# Designing a nanobody against an antibiotic biosynthesis monooxygenase family protein

The target was an antibiotic biosynthesis monooxygenase family protein from Desulfobacteraceae.

Target sequence: MPVKVVIKRKFKNPDIPKISQMLVQARTNAMHEQGYISSETLRGCENPNEIVVLSMWEEKKDWDNFKDCSTRRELEAVFAEMLEAPAEAVVYRMGMGAP

Starting nanobody, numbered sequentially along its chain: EVQLQASGGGLVQAGGSLRLSCAASGRTDGIFVMAWFRQAPGKEREFVTAINLLVGKPSYTDSVKGRFTISRDNAKNTVYLEMNSLKPEDTAVYYCATSEIFALTVETYQRVDYYWGQGTQVTVSS

Backbone model:
Amino acid sequence: MPVKVVIKRKFKNPDIPKISQMLVQARTNAMHEQGYISSETLRGCENPNEIVVLSMWEEKKDWDNFKDCSTRRELEAVFAEMLEAPAEAVVYRMGMGAP
Amino acid sequence: EVQLQASGGGLVQAGGSLRLSCAASGRTDGIFVMAWFRQAPGKEREFVTAINLLVGKPSYTDSVKGRFTISRDNAKNTVYLEMNSLKPEDTAVYYCATSEIFALTVETYQRVDYYWGQGTQVTVSS
């Protein structure tokens, strides 16, 4: 069952070129993983330092494998230095139907 | 597609120095790691050093730490390997490589997929 992962980050310094490069890198790493479907990046209208990434995965286990892999953890540690608070990640099932 | 041109190899006496260069051309906008690997005759290719172009942090395998220095020239999409205090054990074909996959440590630099350049021979005589 596909899942959508919502990651919210609030950056303390608006170094937009660097943030953009890091987000591209996060997507590129995800694209090389089993079960990756798509992602999109949203920027807050009221708080432009708030950036949300929505990604979609074939199964929750595919996200769980990527979430914990060493290359992602290293990249997330670089993000953490730029954030006001830890990133917020929530996983949702696609749709309202039961199996 | 990316093209890699490695140069600067040669013959040098033990204790000597060499500077290798690796220039990237073509599709370079997705390159985040540039690395050097080496392969001695009859041995597996081994990691030497890499730099993450986003973070700017170099990493080195233990056997070259303190003797080799990787640096970059972003204007030319070029990395350099300054090799000092060379030993006969450093004799190998040195390969420049690039990756689109984020990595930051010796462990992860060895686990990502690379585009490989042509090798350049380094020979260190005793």

All structures and effects on binding described here came from computer predictions of the interface, not from measurements.

## Along the CDR3 loop

The first mutant changed Val106 to Ile in the binder's CDR3. Predicted binding was essentially unchanged, and the starting design remained the incumbent, the best design so far. Neither side chain made lasting contact with the target, so the extra carbon had no evident partner. Elsewhere, binder Val55 lost its packing against target Val78 without apparent cost.

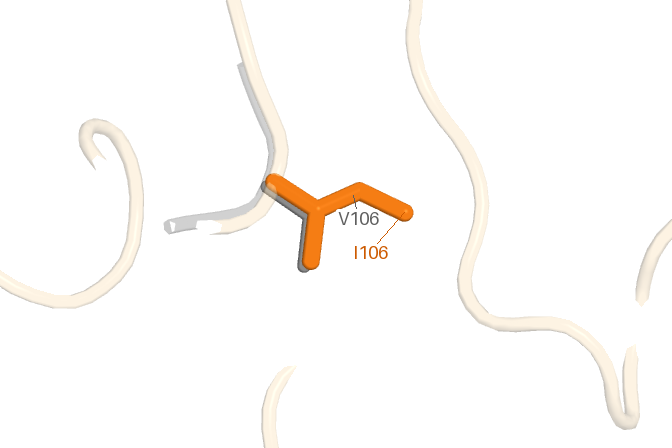
Binder Val106 to Ile, with the old side chain gray and the new one orange; target residues are blue in the close-ups, but none is near enough to appear here. Dashes in these pictures mark polar contacts in a single prediction; the text follows the consensus of the predictions, so the two can differ.

Changing CDR3 Glu100 to Gln was computed to be neutral, and the mutation was not kept. Both residues hydrogen-bonded to target Gln25 through the backbone, an interaction that can survive the removal of a side-chain charge. The hydrogen bond from binder Arg111 to target Ser70 also disappeared in this model.

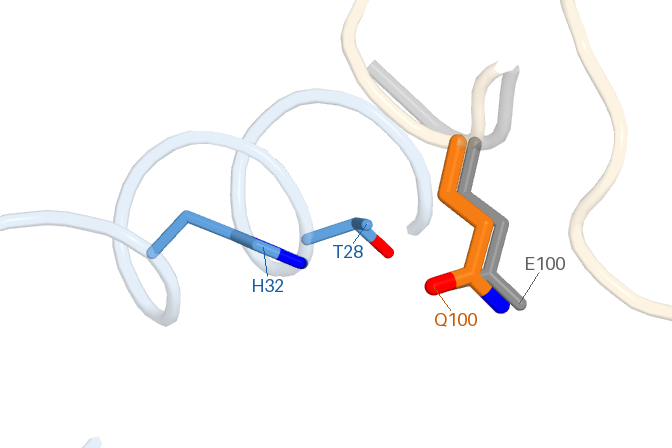
Binder Glu100 to Gln, with target Thr28 and His32.

Next, CDR3 Leu104 went to Met, which was expected neither to help nor to hurt. Like leucine, methionine packed against target Glu74 and made a backbone hydrogen bond to it. A flexible side chain of similar greasiness could apparently do the same job, and the incumbent stayed.

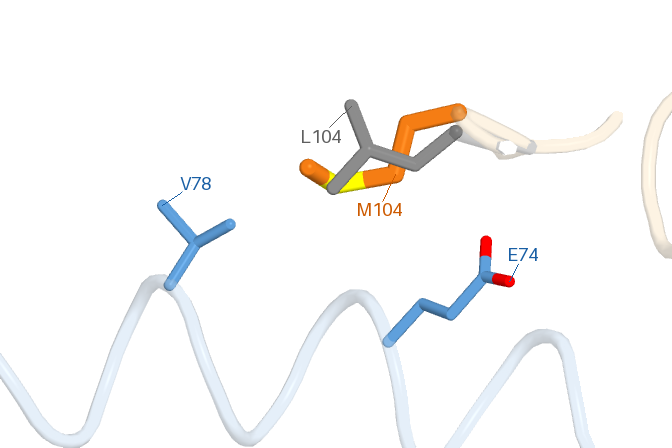
Binder Leu104 to Met, with target Glu74 and Val78.

With Arg111 changed to Lys, also in CDR3, predicted binding again held level. Arginine had hydrogen-bonded to target Ser70, whereas lysine kept the positive charge but only grazed that residue. Two mutants had now lost this bond without penalty, suggesting that it contributed little. Arginine was retained.

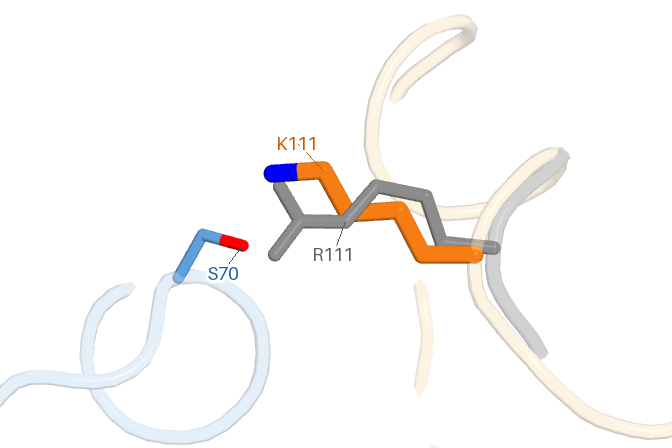
Binder Arg111 to Lys, with target Ser70.

## Around target Gln25

In CDR1, changing Phe32 to Leu was expected to reduce affinity. The phenylalanine ring had rested against target Gln25, but the leucine mutant could not be placed reliably on the target, and it was discarded. With no trustworthy contacts to compare, the cause remained open, although simply keeping a hydrophobic residue here was evidently not enough.

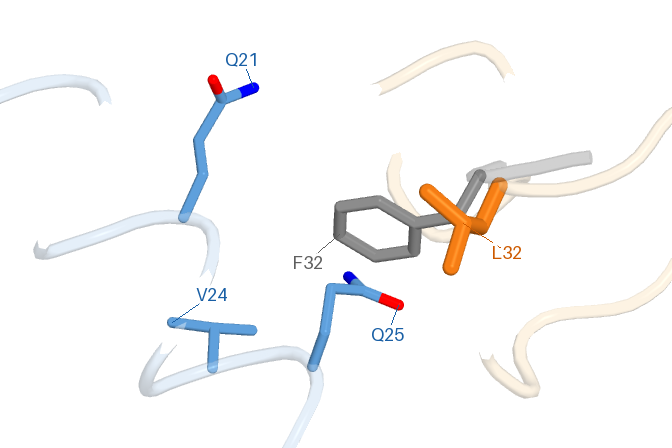
Binder Phe32 to Leu, with target Gln21, Val24 and Gln25.

Mutating CDR3 Phe102 to Ala left predicted binding about where it was. Phenylalanine had packed against target Gln25, Glu74 and Leu75 and made a backbone hydrogen bond to Asn29. Alanine kept that bond and the Gln25 contact but no longer reached Glu74 or Leu75. Meanwhile, binder Phe32 gained packing against target Val24 and Thr28, and binder Leu54 against Gln25. These gains may have offset the missing ring, but the mutant did not displace the incumbent.

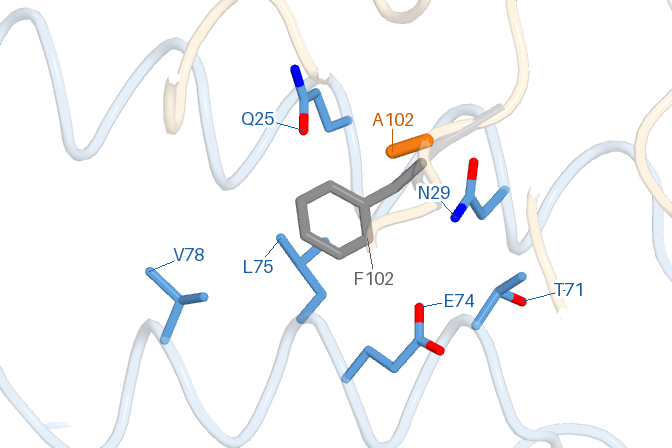
Binder Phe102 to Ala, with target Gln25, Asn29, Thr71, Glu74, Leu75 and Val78.

## The flanks of CDR3 and the central contacts

The mutation of Asp113 to Pro, late in CDR3, was computed to be favorable, and this mutant became the incumbent. Neither residue had a steady contact with the target, but binder Ile101 now packed against target Thr28. Proline restricts backbone motion, so it may have steadied the loop in a useful shape. Removing aspartate's charge could also have mattered.

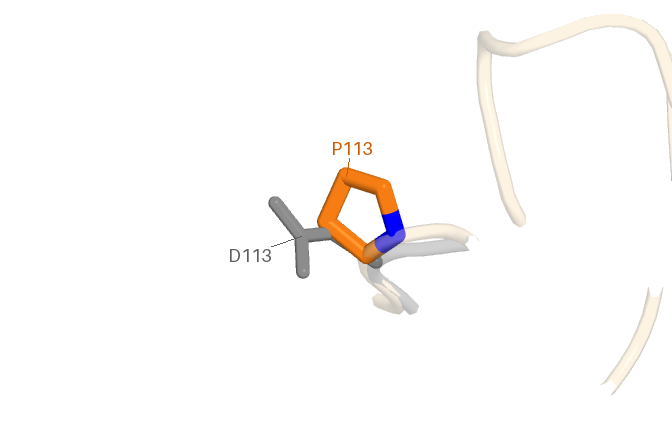
Binder Asp113 to Pro, with no target residue near enough to be shown.

A double mutant combined CDR1 Phe32 to Tyr with CDR3 Ile101 to Pro. Predicted binding was sharply reduced, and both mutations were dropped. In the incumbent, Phe32 lay against target Gln25, and Ile101 against target Thr28, Asn29 and His32; the mutant had no dependable binding arrangement. Tyrosine added a polar hydroxyl, while proline replaced a packing side chain and constrained the backbone. Either could have been disruptive, and their effects could not be separated.

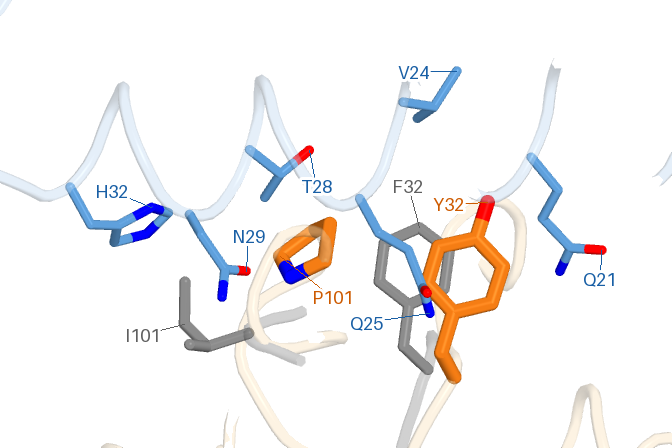
Binder Phe32 to Tyr and Ile101 to Pro, overlaid on the earlier design's pose, with target Gln21, Val24, Gln25, Thr28, Asn29 and His32.

Changing CDR3 Phe102 to Asn was expected to hurt binding badly, so phenylalanine stayed. Its packing against target Gln25, Glu74 and Leu75 and its backbone bond to Asn29 gave way to a complex that could not be modelled with confidence. Since alanine had been tolerated in the starting design, loss of the ring alone seemed an unlikely explanation. More plausibly, a polar amide was costly to bury near Leu75 without suitable hydrogen-bond partners.

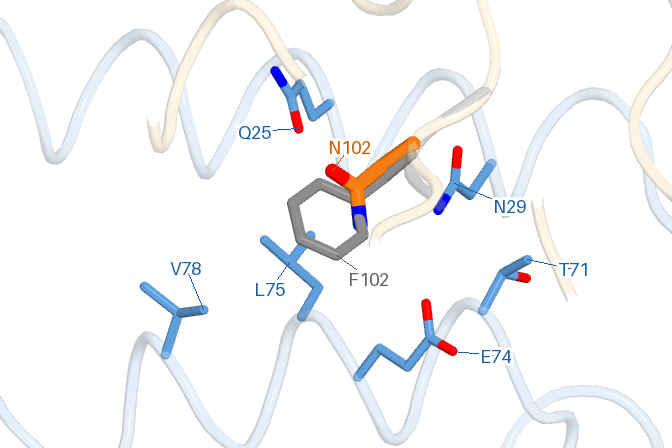
Binder Phe102 to Asn, with target Gln25, Asn29, Thr71, Glu74, Leu75 and Val78.

## Side chains facing target Gln25 and Glu74

Another mutant paired CDR1 Phe32 to Trp with CDR3 Leu104 to Ile. The combination was computed to be unfavorable and was set aside. Tryptophan kept phenylalanine's packing against target Gln25, added a hydrogen bond to it and reached Gln21. Isoleucine preserved leucine's packing and backbone bond with target Glu74. The contacts therefore did not explain the decline, and a richer set of interactions proved no guarantee of a better prediction.

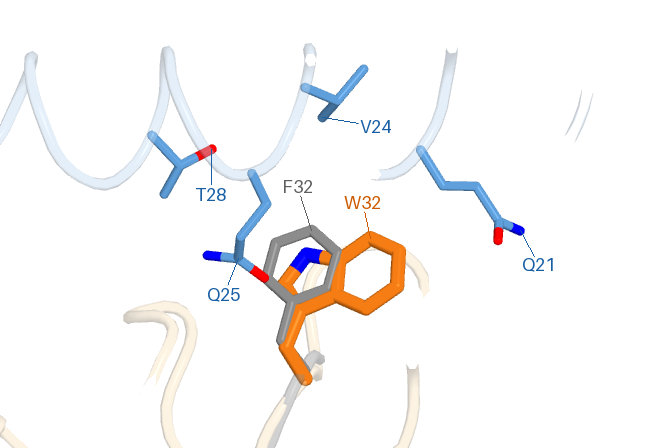
The Phe32 to Trp mutation of the binder's double mutant, with target Gln21, Val24, Gln25 and Thr28.

On its own, Leu104 to Ile was also expected to reduce affinity and was not kept. It could thus have accounted for the preceding result, leaving tryptophan's effect uncertain. The contacts with target Glu74 were again preserved and offered no explanation. Isoleucine branches next to the backbone, unlike leucine and the tolerated methionine, and that may have suited the local loop shape less well.

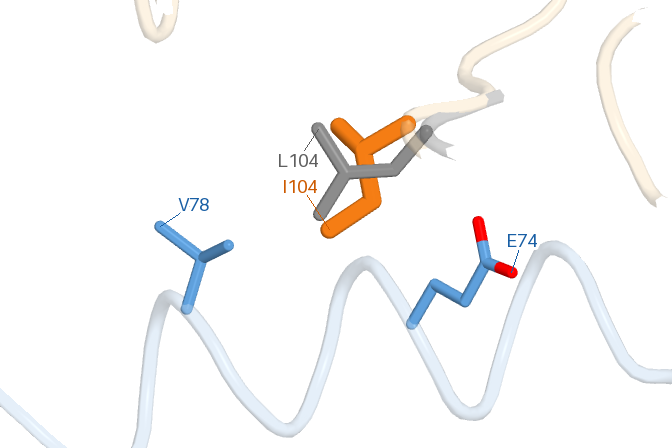
Binder Leu104 to Ile, with target Glu74 and Val78.

When CDR1 Phe32 was changed to Val, predicted binding improved greatly. The new incumbent carried Val32 together with Pro113. Valine packed against target Gln25 just as phenylalanine had, so the contacts did not account for the gain. Nor was it simply a matter of shrinking the ring, since leucine had been unfavorable. Valine's particularly short shape, branched next to the backbone, may have fitted better or helped the neighboring loops settle.

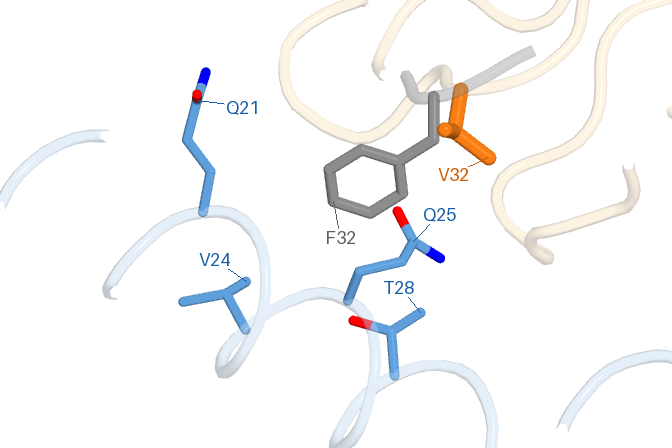
Binder Phe32 to Val, with target Gln21, Val24, Gln25 and Thr28.

## The helix bearing target Ser70, Thr71 and Glu74

Replacing CDR3 Thr108 with Ala was computed to be strongly unfavorable, and threonine was retained. It had packed against target Ser70, Thr71 and Glu74 and hydrogen-bonded to Glu74, whereas alanine only brushed these residues. Threonine offers both a hydroxyl suited to a carboxylate and a methyl group for close packing. Losing the two together probably explained the size of the effect.

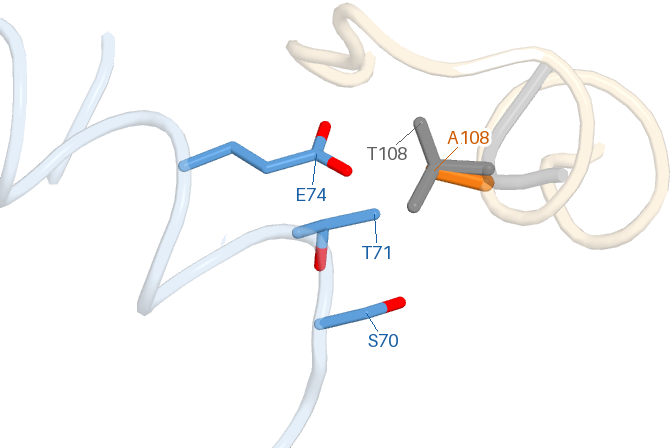
Binder Thr108 to Ala, with target Ser70, Thr71 and Glu74.

Two CDR3 mutations, Thr105 to Ser and Tyr109 to Leu, were made together. The pair was expected to enhance affinity, and both joined the incumbent. Thr105 had packed against target Glu74 and hydrogen-bonded to it; serine gave up the packing, kept the hydrogen bond and added another through the backbone. Neither residue at position 109 engaged the target steadily.

Nearby, binder Thr108 gained a hydrogen bond to target Ser70, binder Ile101 exchanged target Thr28 for Thr71, and binder Leu104 stopped packing against Glu74. The loop seemed to have settled into a better hydrogen-bonding arrangement along this helix, though neither mutation could be credited alone.

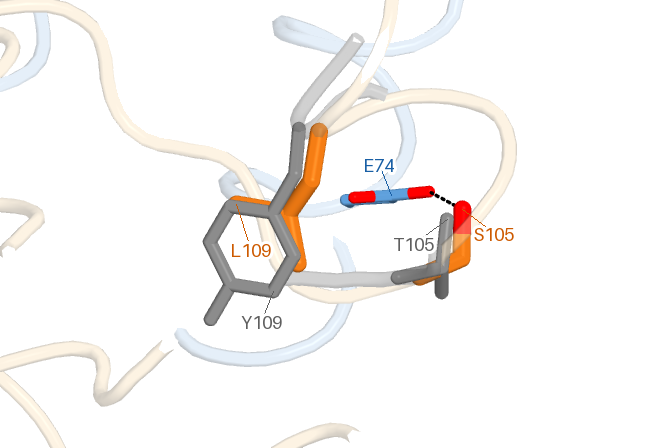
Binder Thr105 to Ser and Tyr109 to Leu, with target Glu74.

## The rim of the interface

Changing CDR3 Val112 to Ile made no real difference to predicted binding. Both side chains made only glancing contact with target Thr71, so the added carbon apparently found nothing useful to fill. The incumbent was unchanged.

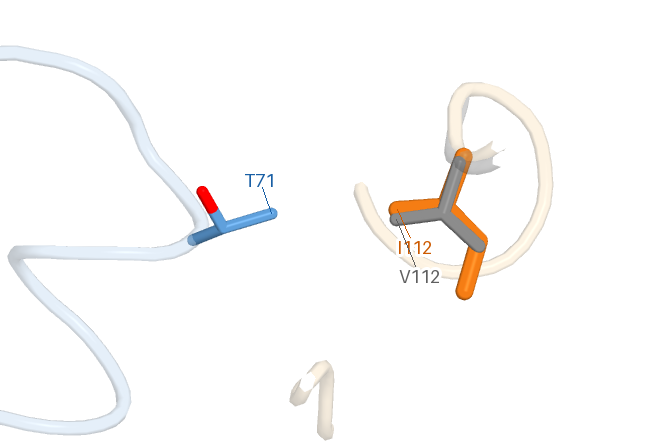
Binder Val112 to Ile, with target Thr71.

The CDR3 pair Ser99 to Thr and Gln110 to Ala was computed to be neutral and was not carried forward. Neither position held a steady target contact before or after. Binder Ile101 lost its packing against target Asn29, with no evident net cost.

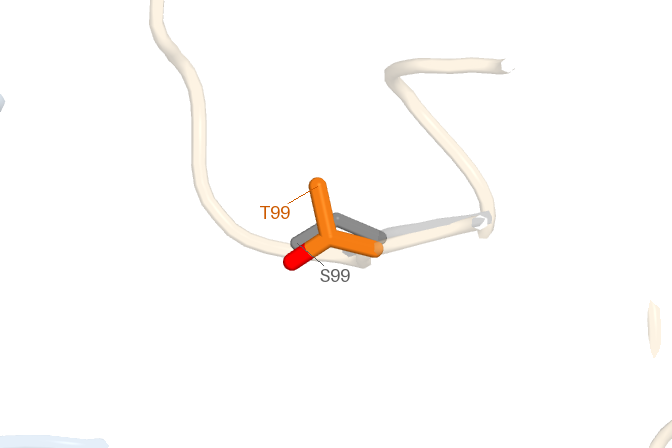
The Ser99 to Thr mutation of the binder's double mutant, with no target residue close enough to appear.

In the binder's CDR1, Asp29 to Ser left predicted binding effectively unchanged. Neither residue made persistent contact with the target, which was consistent with the charge mattering little here. The incumbent stood.

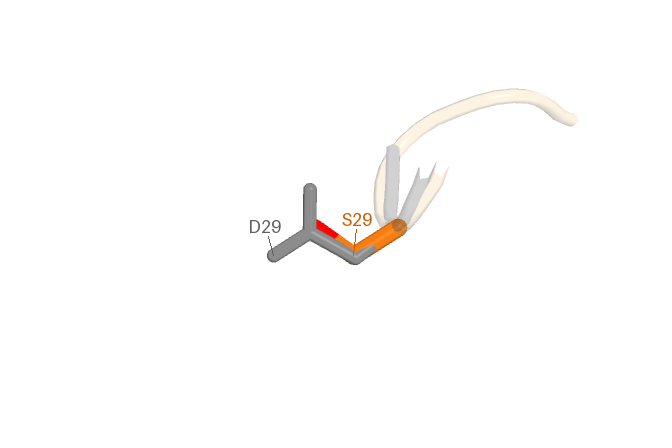
Binder Asp29 to Ser, with no target residue within drawing range.

## The interface as a whole

The best design overall carried Phe32 to Val, Thr105 to Ser, Tyr109 to Leu and Asp113 to Pro. Its predicted binding was far better than that of the starting nanobody, and its interface was modelled with confidence.

Final sequence: EVQLQASGGGLVQAGGSLRLSCAASGRTDGIVVMAWFRQAPGKEREFVTAINLLVGKPSYTDSVKGRFTISRDNAKNTVYLEMNSLKPEDTAVYYCATSEIFALSVETLQRVPYYWGQGTQVTVSS

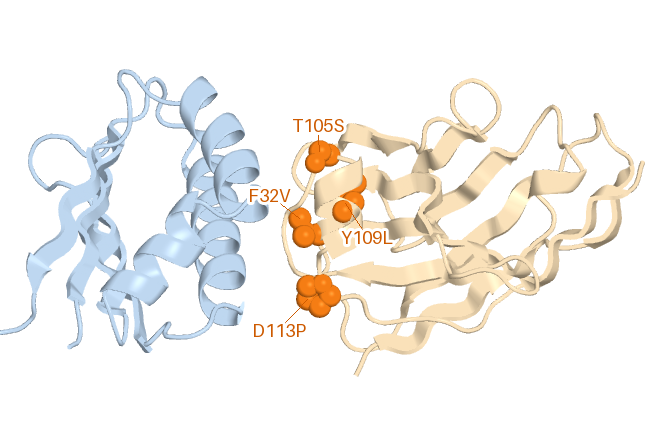
The whole final complex, with the target pale blue, the binder pale orange and the side chains that differ from the start as orange spheres.

The predictions favored a binder that spanned two helical stretches of the target, one around Gln25 and the other around Glu74. On the first, binder Val32 and Leu54 packed against Gln25, with Leu54 also covering Gln21 and Met22 and making a backbone bond to Lys18. Binder Glu100 and Phe102 made backbone bonds to target Gln25 and Asn29. Binder Ile101 and Phe102 bridged the two stretches with nonpolar side chains, and binder Val55 rested on target Val78, although Leu54 and Val55 were never varied.

On the second stretch, the predictions favored small hydroxyl-bearing residues facing Glu74: threonine at binder position 108 and serine at 105, the latter tested only alongside Leu109. Leucine or methionine suited position 104, which bonded to Glu74 through the backbone. Valine was the preferred residue at binder position 32, and proline helped at 113 without a steady contact of its own.

The predictions argued against leucine at binder position 32, asparagine at 102, isoleucine at 104, alanine at 108, and the combination of Tyr32 with Pro101. Overall, they favored compact packing at target Gln25, a nonpolar side chain near Leu75 and well-placed hydroxyls around Glu74.